Mutating a nanobody against bacterial dimethylargininase

The target is a bacterial dimethylargininase, an enzyme that hydrolyses methylated arginines. The site is a largely acidic surface of loops, strands and helices, and the binder is a 125-residue nanobody.

Target sequence: MTIAITRKPAESIAKCELTFIDRVAIDYAKAQEQHQAYCEALEACGVKVVRLAAEDDLPDSVFVEDTAIILDEVAIITPMGIASRRPEPARIEPDIKRFRPTLHIELPATIEGGDVMRLGKAIFVSLSTRTNAAGIEALRTLTAPYGYTVTAVTLQDCLHLKSACTALDDQTILLNRAWVDNSLFDGYTLVDVAADEAGAGNVVQANGSILMNSQYPHTAEIIEQEGYRVCTVDTSEFTKAEAAMTCMSLIIEDEKFD

Starting nanobody: QVQLQESGGGLVQPGGSLRLSCAASGLTYSTKYMGWFRQAPGKEREFVAMIRLVNDRADYADSVKGRFTISRDNGKNTVYLQMDSLKPEDTAVYYCAAARYTSGRKRFEEYVTSWGQGTQVTVSS

The two are predicted to dock like this:
Amino acid sequence: MTIAITRKPAESIAKCELTFIDRVAIDYAKAQEQHQAYCEALEACGVKVVRLAAEDDLPDSVFVEDTAIILDEVAIITPMGIASRRPEPARIEPDIKRFRPTLHIELPATIEGGDVMRLGKAIFVSLSTRTNAAGIEALRTLTAPYGYTVTAVTLQDCLHLKSACTALDDQTILLNRAWVDNSLFDGYTLVDVAADEAGAGNVVQANGSILMNSQYPHTAEIIEQEGYRVCTVDTSEFTKAEAAMTCMSLIIEDEKFD
Amino acid sequence: QVQLQESGGGLVQPGGSLRLSCAASGLTYSTKYMGWFRQAPGKEREFVAMIRLVNDRADYADSVKGRFTISRDNGKNTVYLQMDSLKPEDTAVYYCAAARYTSGRKRFEEYVTSWGQGTQVTVSS
């Protein structure tokens, strides 16, 4: 069974951390509706959704992806690369523990889940303003006993690795080639985003379906032509917060609940 | 324990067709992939095709793309390999395989946990 852990958006989301875009007003009522639609779209893909209560003192807390790295054997609780978000992993760890034993990376290492892309037992991770070399090495050390390999990847002009690319499955990567050094993806099938949709490289793969932002219809068509089932949802209010589709969930495959 | 049993091999002329079957028993939730490999005399075993059990999407070796089709019987634990336009180079023992993981096409064999006993395919005039 595929499970998604999500958190309702905080009313304080207007105060979220921004790195690459100018602040634009977020309509909280619309954000709540879009988050509900996001959860319903996951359910339509056969995902069981856990919706956690809002954490109003934490503006970015809806973006649960960054708080942990979910593997088949363990979940790794990560120290956030920016101080304002560092309370978030502790707030969600009890909910993650329902599904996975947890391991921890500690400061001065930093790593955010948005920098970590997993394809089966292969892990690609980027250095970024949020993930440092110590974070990457801690990840490598903690995951090697379970047979994971960790490969560092270089970003160009984006916040996180998963801003540039995500897995459509364990053999196929959707990407914007201008935003990531893809020379390390030898042996994978690469699917380019549509030329007019530079930000479309972030999608959720869950239960054999692809969930993506409805603002990217040309890339949706490309993915469908590659043989995937695509579901779309409007997450435009979260785009104003520099967030994309993977940011709002932790995806867990849990045989216990099947 | 996953057990795999192949059938459908045989002798065929070049340009002909064969359909291999792989009956699986004991599939668990952790079995995510099934596929076919082949081994010609004196050569390393090589990947032929795989199918994702979640959505039936398939991948193929370049040497068989367009000629071979992997499929699955809905509601039964049987995987098929339809082989059309057969060539002498396709002569091999064909093995069914099951795995929980892959990480790119090149690493699929590393994760195979169950193999069938193999079925001979001979393409000869």
């Amino acid at each position: 069974m595929t499970i998604a852990i999500t958190r309702k958006p905080a009313e304080s989301i207007a105060k979220c951390e921004l790195t690459f875009i100018d602040r634009v007003a977020i309509d909280y009522a619309k954000a709540q509706e879009q988050h509900q639609a996001y959860c319903e779209a996951l359910e339509a893909c056969g995902v069981k959704v856990v919706r956690l209560a809002a954490e109003d003192d934490l503006p970015d807390s809806v973006f649960v992806e960054d708080t942990a790295i979910i593997l088949d054997e363990v979940a790794i609780i990560t120290p956030m690369g920016i101080a304002s978000r560092r309370p978030e992993p502790a707030r969600i760890e009890p909910d993650i523990k329902r599904f996975r034993p947890t391991l921890h990376i500690e400061l001065p290492a930093t790593i955010e889940g948005g920098d970590v892309m997993r394809l089966g037992k292969a892990i690609f991770v980027s250095l970024s303003t949020r993930t440092n070399a110590a974070g990457i090495e801690a990840l490598r050390t903690l995951t090697a006993p379970y047979g994971y390999t960790v490969t560092a990847v270089t970003l160009q002009d984006c916040l996180h690795l998963k801003s540039a690319c995500t897995a459509l499955d364990d053999q196929t990567i959707l990407l914007n080639r201008a935003w990531v050094d893809n020379s390390l993806f030898d042996g994978y099938t690469l699917v380019d985003v549509a030329a007019d949709e530079a930000g479309a490289g972030n999608v959720v793969q869950a239960n054999g379906s692809i969930l993506m932002n409805s603002q990217y219809p040309h890339t949706a068509e490309i993915i469908e032509q590659e043989g995937y089932r695509v579901c779309t949802v409007d997450t435009s209010e979260f785009t104003k917060a520099e967030a994309a589709m993977t940011c709002m969930s932790l995806i867990i495959e849990d045989e216990k609940f099947d | 324990q996953v057990q795999l049993q192949e059938s459908g091999g045989g002798l065929v002329q070049p340009g002909g067709s064969l359909r291999l079957s792989c009956a699986a028993s004991g599939l668990t939730y952790s079995t995510k992939y099934m596929g076919w490999f082949r081994q010609a005399p004196g050569k390393e075993r090589e990947f032929v095709a795989m199918i994702r059990l979640v959505n039936d999407r398939a991948d193929y070796a370049d040497s068989v793309k367009g000629r071979f089709t992997i499929s699955r019987d809905n509601g039964k634990n049987t995987v098929y390999l339809q082989m059309d336009s057969l060539k002498p180079e396709d002569t091999a023992v064909y093995y069914c395989a099951a795995a929980r993981y892959t990480s790119g096409r090149k690493r699929f064999e590393e994760y195979v946990t169950s193999w069938g006993q193999g079925t001979q395919v001979t393409v000869s005039s």

All structures and binding outcomes here are computed, and none has been measured. Residues are numbered sequentially along each chain, not by an antibody scheme, and belong to the nanobody unless assigned to the target. Each mutant is built on and compared with the incumbent, the best design so far.

1. p.Tyr33Val + p.Ser103Ile. Tyr33, in CDR1, hydrogen-bonds to target Asp170. Ser103, in CDR3, hydrogen-bonds to the target backbone at Leu119, Lys121 and Ala122. Predicted affinity decreases sharply, and the mutant cannot be placed reliably. Both replacements lack a hydroxyl, so either could be responsible.

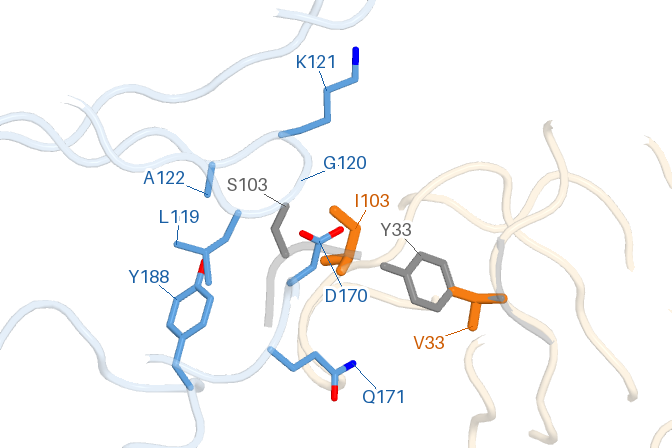
The p.Tyr33Val + p.Ser103Ile mutant is overlaid on the earlier pose near target Asp170 and Ala122, with old side chains gray, new ones orange and target residues blue. In every panel, a dashed line is a polar contact in that particular model; the discussion ignores those that don't recur across predictions.

2. p.Tyr33Met. This time only the tyrosine bonded to target Asp170 changes. The mutant comes out far behind in the prediction, with no dependable pose. Methionine is bulky but cannot donate that hydrogen bond, suggesting that the hydroxyl, the ring or both are needed.

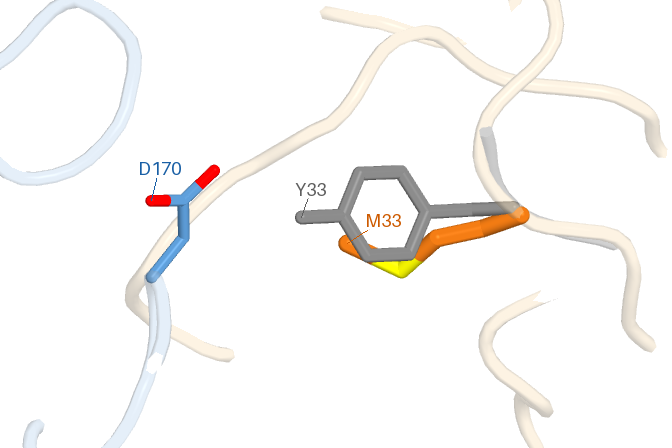
The p.Tyr33Met mutant is overlaid on the earlier pose beside target Asp170.

3. p.Arg52Tyr + p.Val54Pro + p.Ser103His. In CDR2, Arg52 forms a salt bridge with target Asp169 and Val54 rests against target Gly208; Ser103 bonds to the target backbone. Predicted affinity decreases greatly, and the binding mode is uncertain. Lost charge, a constrained loop and crowding at position 103 are all plausible causes.

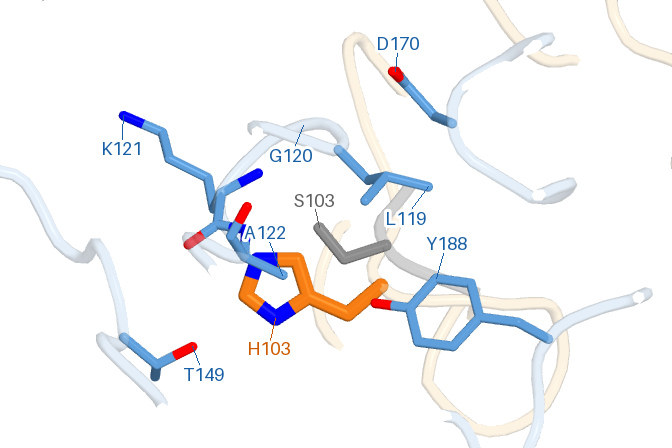
Position 103 in p.Ser103His is shown with target Leu119, Lys121, Ala122 and Tyr188.

4. p.Tyr111Thr. The CDR3 tyrosine lies against target Lys121. Predicted affinity is essentially unchanged, and the incumbent stays. Threonine makes no lasting target contact, so the ring's packing appears dispensable.

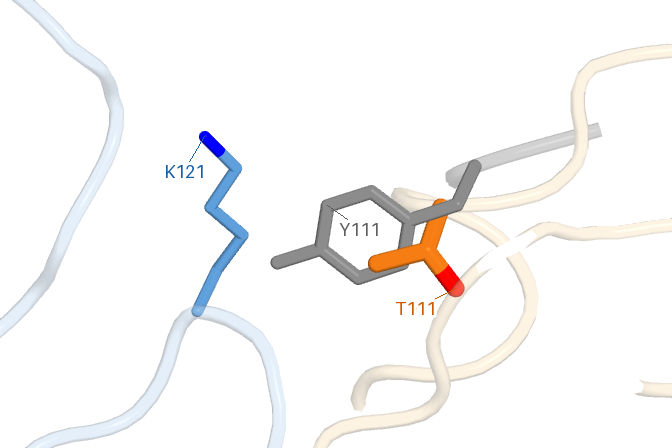
The p.Tyr111Thr mutation is shown beside target Lys121.

5. p.Tyr29Val + p.Tyr101Arg + p.Tyr111Ser. Tyr29, in CDR1, touches target Glu255. Tyr101, in CDR3, hydrogen-bonds to target Asp72 and, like Tyr111, contacts target Lys121. The prediction puts this mutant behind, without a trustworthy pose. Since position 111 tolerates threonine, suspicion falls on the other two mutations; Arg101 would bring positive charge near the target's lysine.

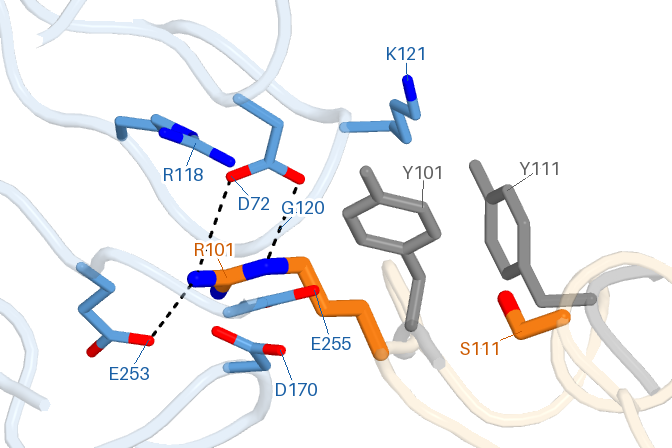
The p.Tyr101Arg and p.Tyr111Ser mutations are shown with target Asp72, Arg118 and Lys121.

6. p.Ser30Gly + p.Arg52Glu + p.Ser103His. Ser30, in CDR1, has no persistent target contact, whereas Arg52 pairs with target Asp169 and Ser103 sits against target Ala122. The result is a large decrease in predicted affinity and no reliable placement. Glu52 would probably repel the aspartate, although the bulky histidine may also contribute.

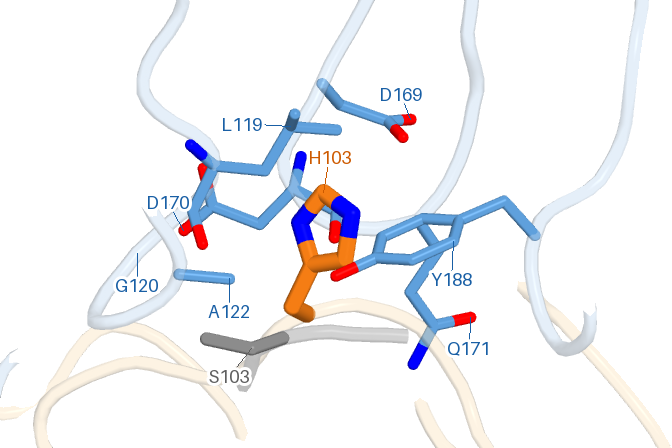
The p.Ser103His mutation is overlaid on the earlier pose near target Leu119, Ala122 and Tyr188.

7. p.Arg52Lys + p.Ser103Thr + p.Gly104Ala. Arg52 and Ser103 have the contacts just described, and Gly104 shares a backbone hydrogen bond with target Asp170. The mutant comes out ahead in the prediction and becomes the incumbent. In a shifted pose, Lys52 keeps the salt bridge and adds a hydrogen bond to target Thr172. Thr103 trades the serine's bonds for one from its backbone to target Gln171, while Ala104 nestles against target Gly187 and Tyr188. Retained charge and added packing may explain the gain, but the three contributions cannot be separated.

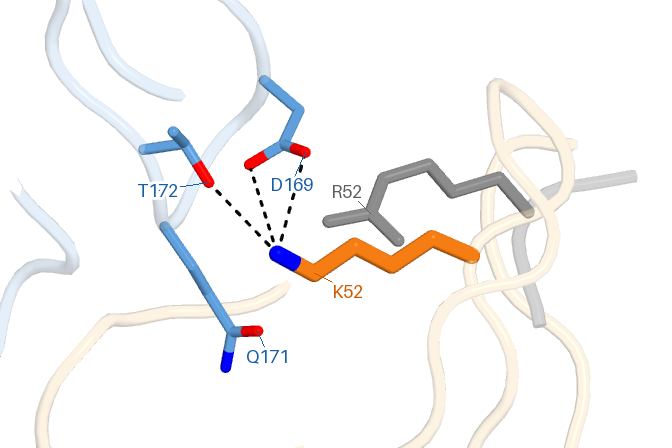
The p.Arg52Lys mutation is shown with target Asp169, Gln171 and Thr172.

8. p.Val54Ile + p.Arg105Lys. Val54 now contacts target Gly208 and Tyr228, while Arg105, in CDR3, only grazes target Asp186. Predicted affinity increases, and both mutations are carried forward. Ile54 additionally reaches target Gln205, and Lys105 forms a salt bridge with the aspartate. Fuller packing, better charge pairing or both could account for this.

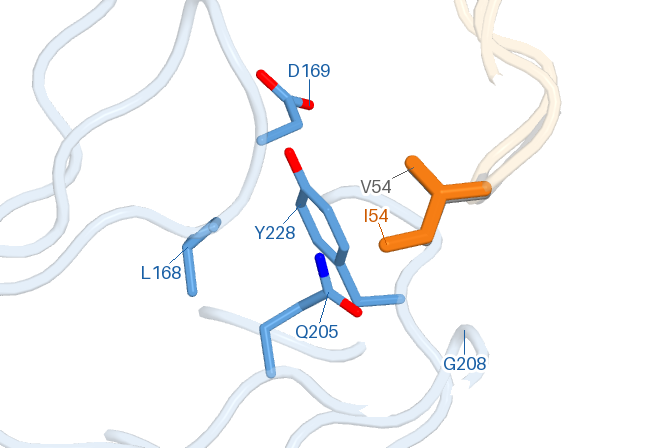
The p.Val54Ile mutation is shown with target Gln205, Gly208 and Tyr228.

9. p.Tyr29Phe + p.Asn55Ser + p.Tyr101Phe. Tyr29 hydrogen-bonds to the target backbone at Asp254, Asn55 in CDR2 to the target backbone at Glu226, and Tyr101 to target Asp72. This combination falls far behind in the prediction, and its pose is unresolved. Removing two hydroxyls and shortening the asparagine may break three anchors at once.

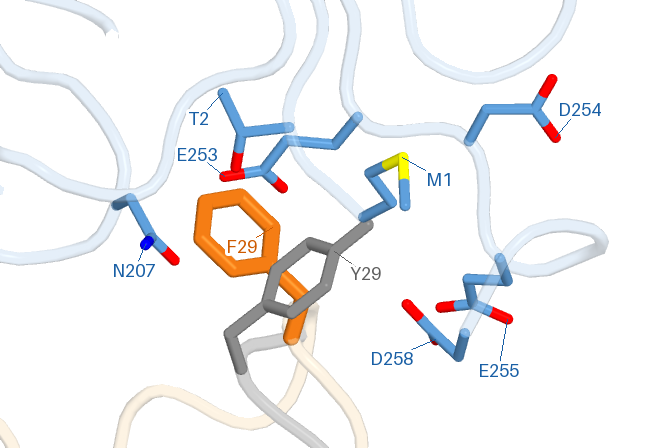
The p.Tyr29Phe mutation is overlaid on the earlier pose near target Glu253, Asp254 and Glu255.

10. p.Thr103Arg. The threonine's backbone hydrogen-bonds to target Gln171. Predicted affinity decreases steeply. Arg103 only brushes the glutamine, the pose moves, and Tyr29 and Tyr33 each lose a hydrogen bond. Together with the isoleucine and histidine mutants, this suggests that position 103 has little room.

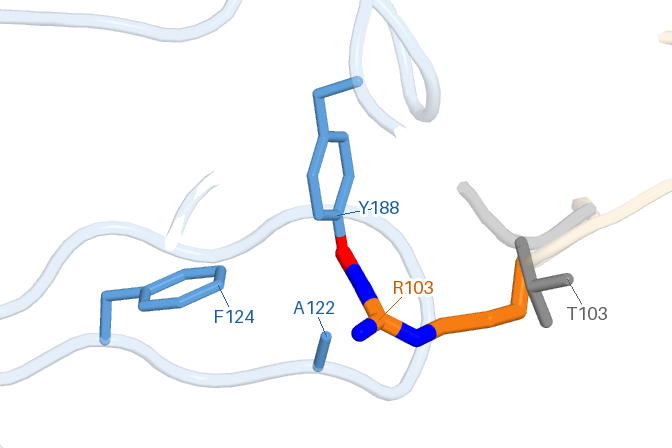
The p.Thr103Arg mutation is shown with target Ala122, Phe124 and Tyr188.

11. p.Lys106Gly. In the incumbent, this CDR3 lysine makes only marginal contact with target Gln171. The mutant comes out far ahead in the prediction and takes over as incumbent. Glycine's contact is equally marginal, but Asp59 gains a hydrogen bond to that glutamine, and the backbone bond to it passes from Thr103 to Ala104. The benefit is probably indirect, with glycine letting the loop settle differently.

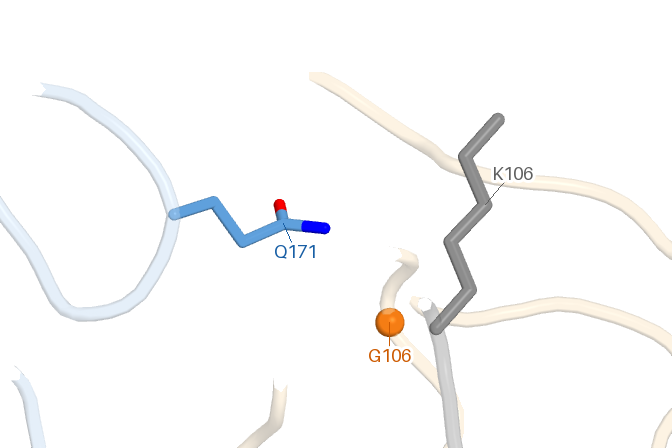
The p.Lys106Gly mutation is shown beside target Gln171.

12. p.Ala104Gly. Ala104 bonds through its backbone to target Gln171 and packs against target Gly187 and Tyr188. Restoring glycine causes a large decrease in predicted affinity. All three contacts fade, and Asp59 loses its bond to the glutamine. The methyl group likely provides packing and steadies the loop.

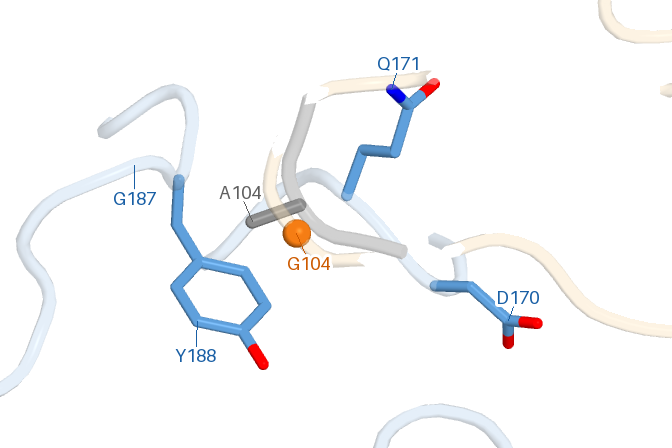
The p.Ala104Gly mutation is shown with target Gln171, Gly187 and Tyr188.

13. p.Tyr29Asn + p.Ala104Tyr. Tyr29 now hydrogen-bonds to the target backbone at Met1, Asp254 and Glu255 and packs widely around them; Ala104 contacts target Gln171, Gly187 and Tyr188. The pair comes out behind in the prediction. Tyr104 preserves the alanine's contacts, whereas Asn29 makes only a hydrogen bond to target Asn207. Position 29 is therefore the likelier cause, though neither mutation is tested alone.

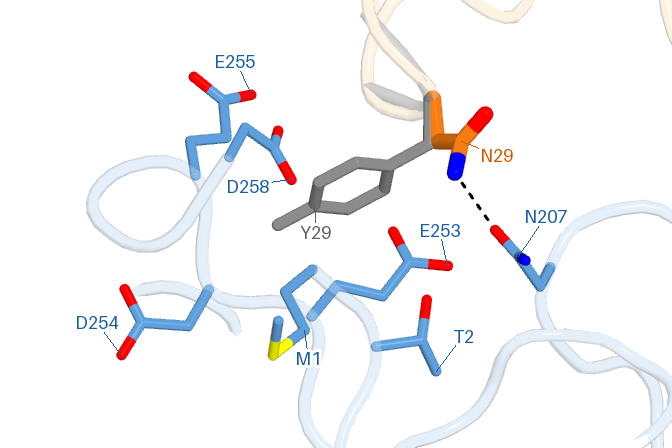
The p.Tyr29Asn mutation is shown with target Met1, Asn207, Asp254 and Glu255.

14. p.Ser30Pro + p.Tyr33Gly. Ser30 now hydrogen-bonds to target Glu255, and Tyr33 both bonds to and packs against target Asp170. Predicted affinity decreases by a wide margin. Pro30 touches target Glu253 and Glu255 without hydrogen bonding, Gly33 has no stable contact, and Tyr29 loses two bonds to the target backbone. Losing Tyr33 fits the earlier results, although proline may also distort CDR1.

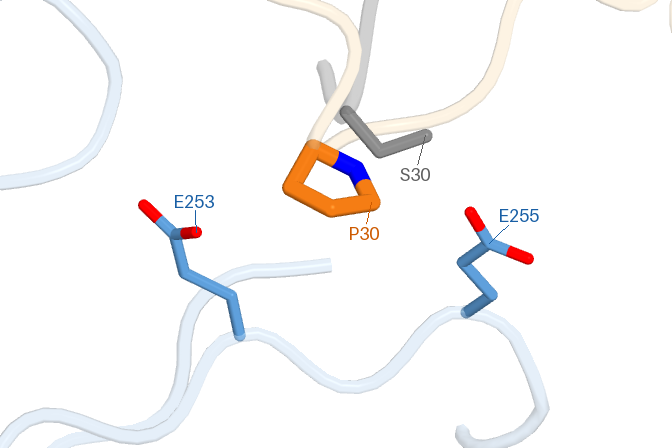
The p.Ser30Pro mutation is shown with target Glu253 and Glu255.

The best design overall is mutant 11, carrying p.Arg52Lys + p.Val54Ile + p.Ser103Thr + p.Gly104Ala + p.Arg105Lys + p.Lys106Gly. It comes out far ahead of the start in the prediction, with a confidently modelled interface.

Final nanobody: QVQLQESGGGLVQPGGSLRLSCAASGLTYSTKYMGWFRQAPGKEREFVAMIKLINDRADYADSVKGRFTISRDNGKNTVYLQMDSLKPEDTAVYYCAAARYTTAKGRFEEYVTSWGQGTQVTVSS

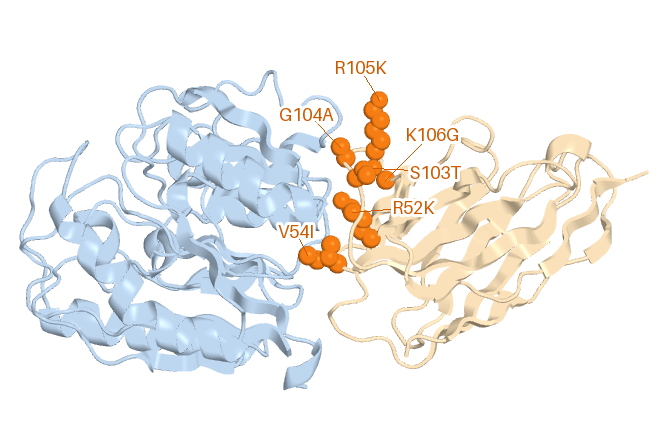
The final complex is shown with the target pale blue, the nanobody pale orange and side chains that differ from the start as orange spheres.

Against this target, the predictions favor hydrogen-bond donors and positive charges facing the acidic residues. Tyr33, bonded to target Asp170, is the best-supported anchor. Tyr29 beside target Asp254, Tyr101 at target Asp72 and Asn55 at target Glu226 also appear worth keeping, on evidence from combined mutations. Lys52 pairs with target Asp169, Lys32 with target Glu253, and the nanobody's Arg100 with target Asp72, Glu253 and Glu255. Position 54 suits a branched hydrophobic side chain against target Tyr228.

In CDR3, the predictions favor a small residue at 103, alanine over glycine at 104 and glycine at 106, while position 111 can spare its ring. They disfavor replacing the anchoring tyrosines, removing or reversing the charge at 52, and adding bulk at 103.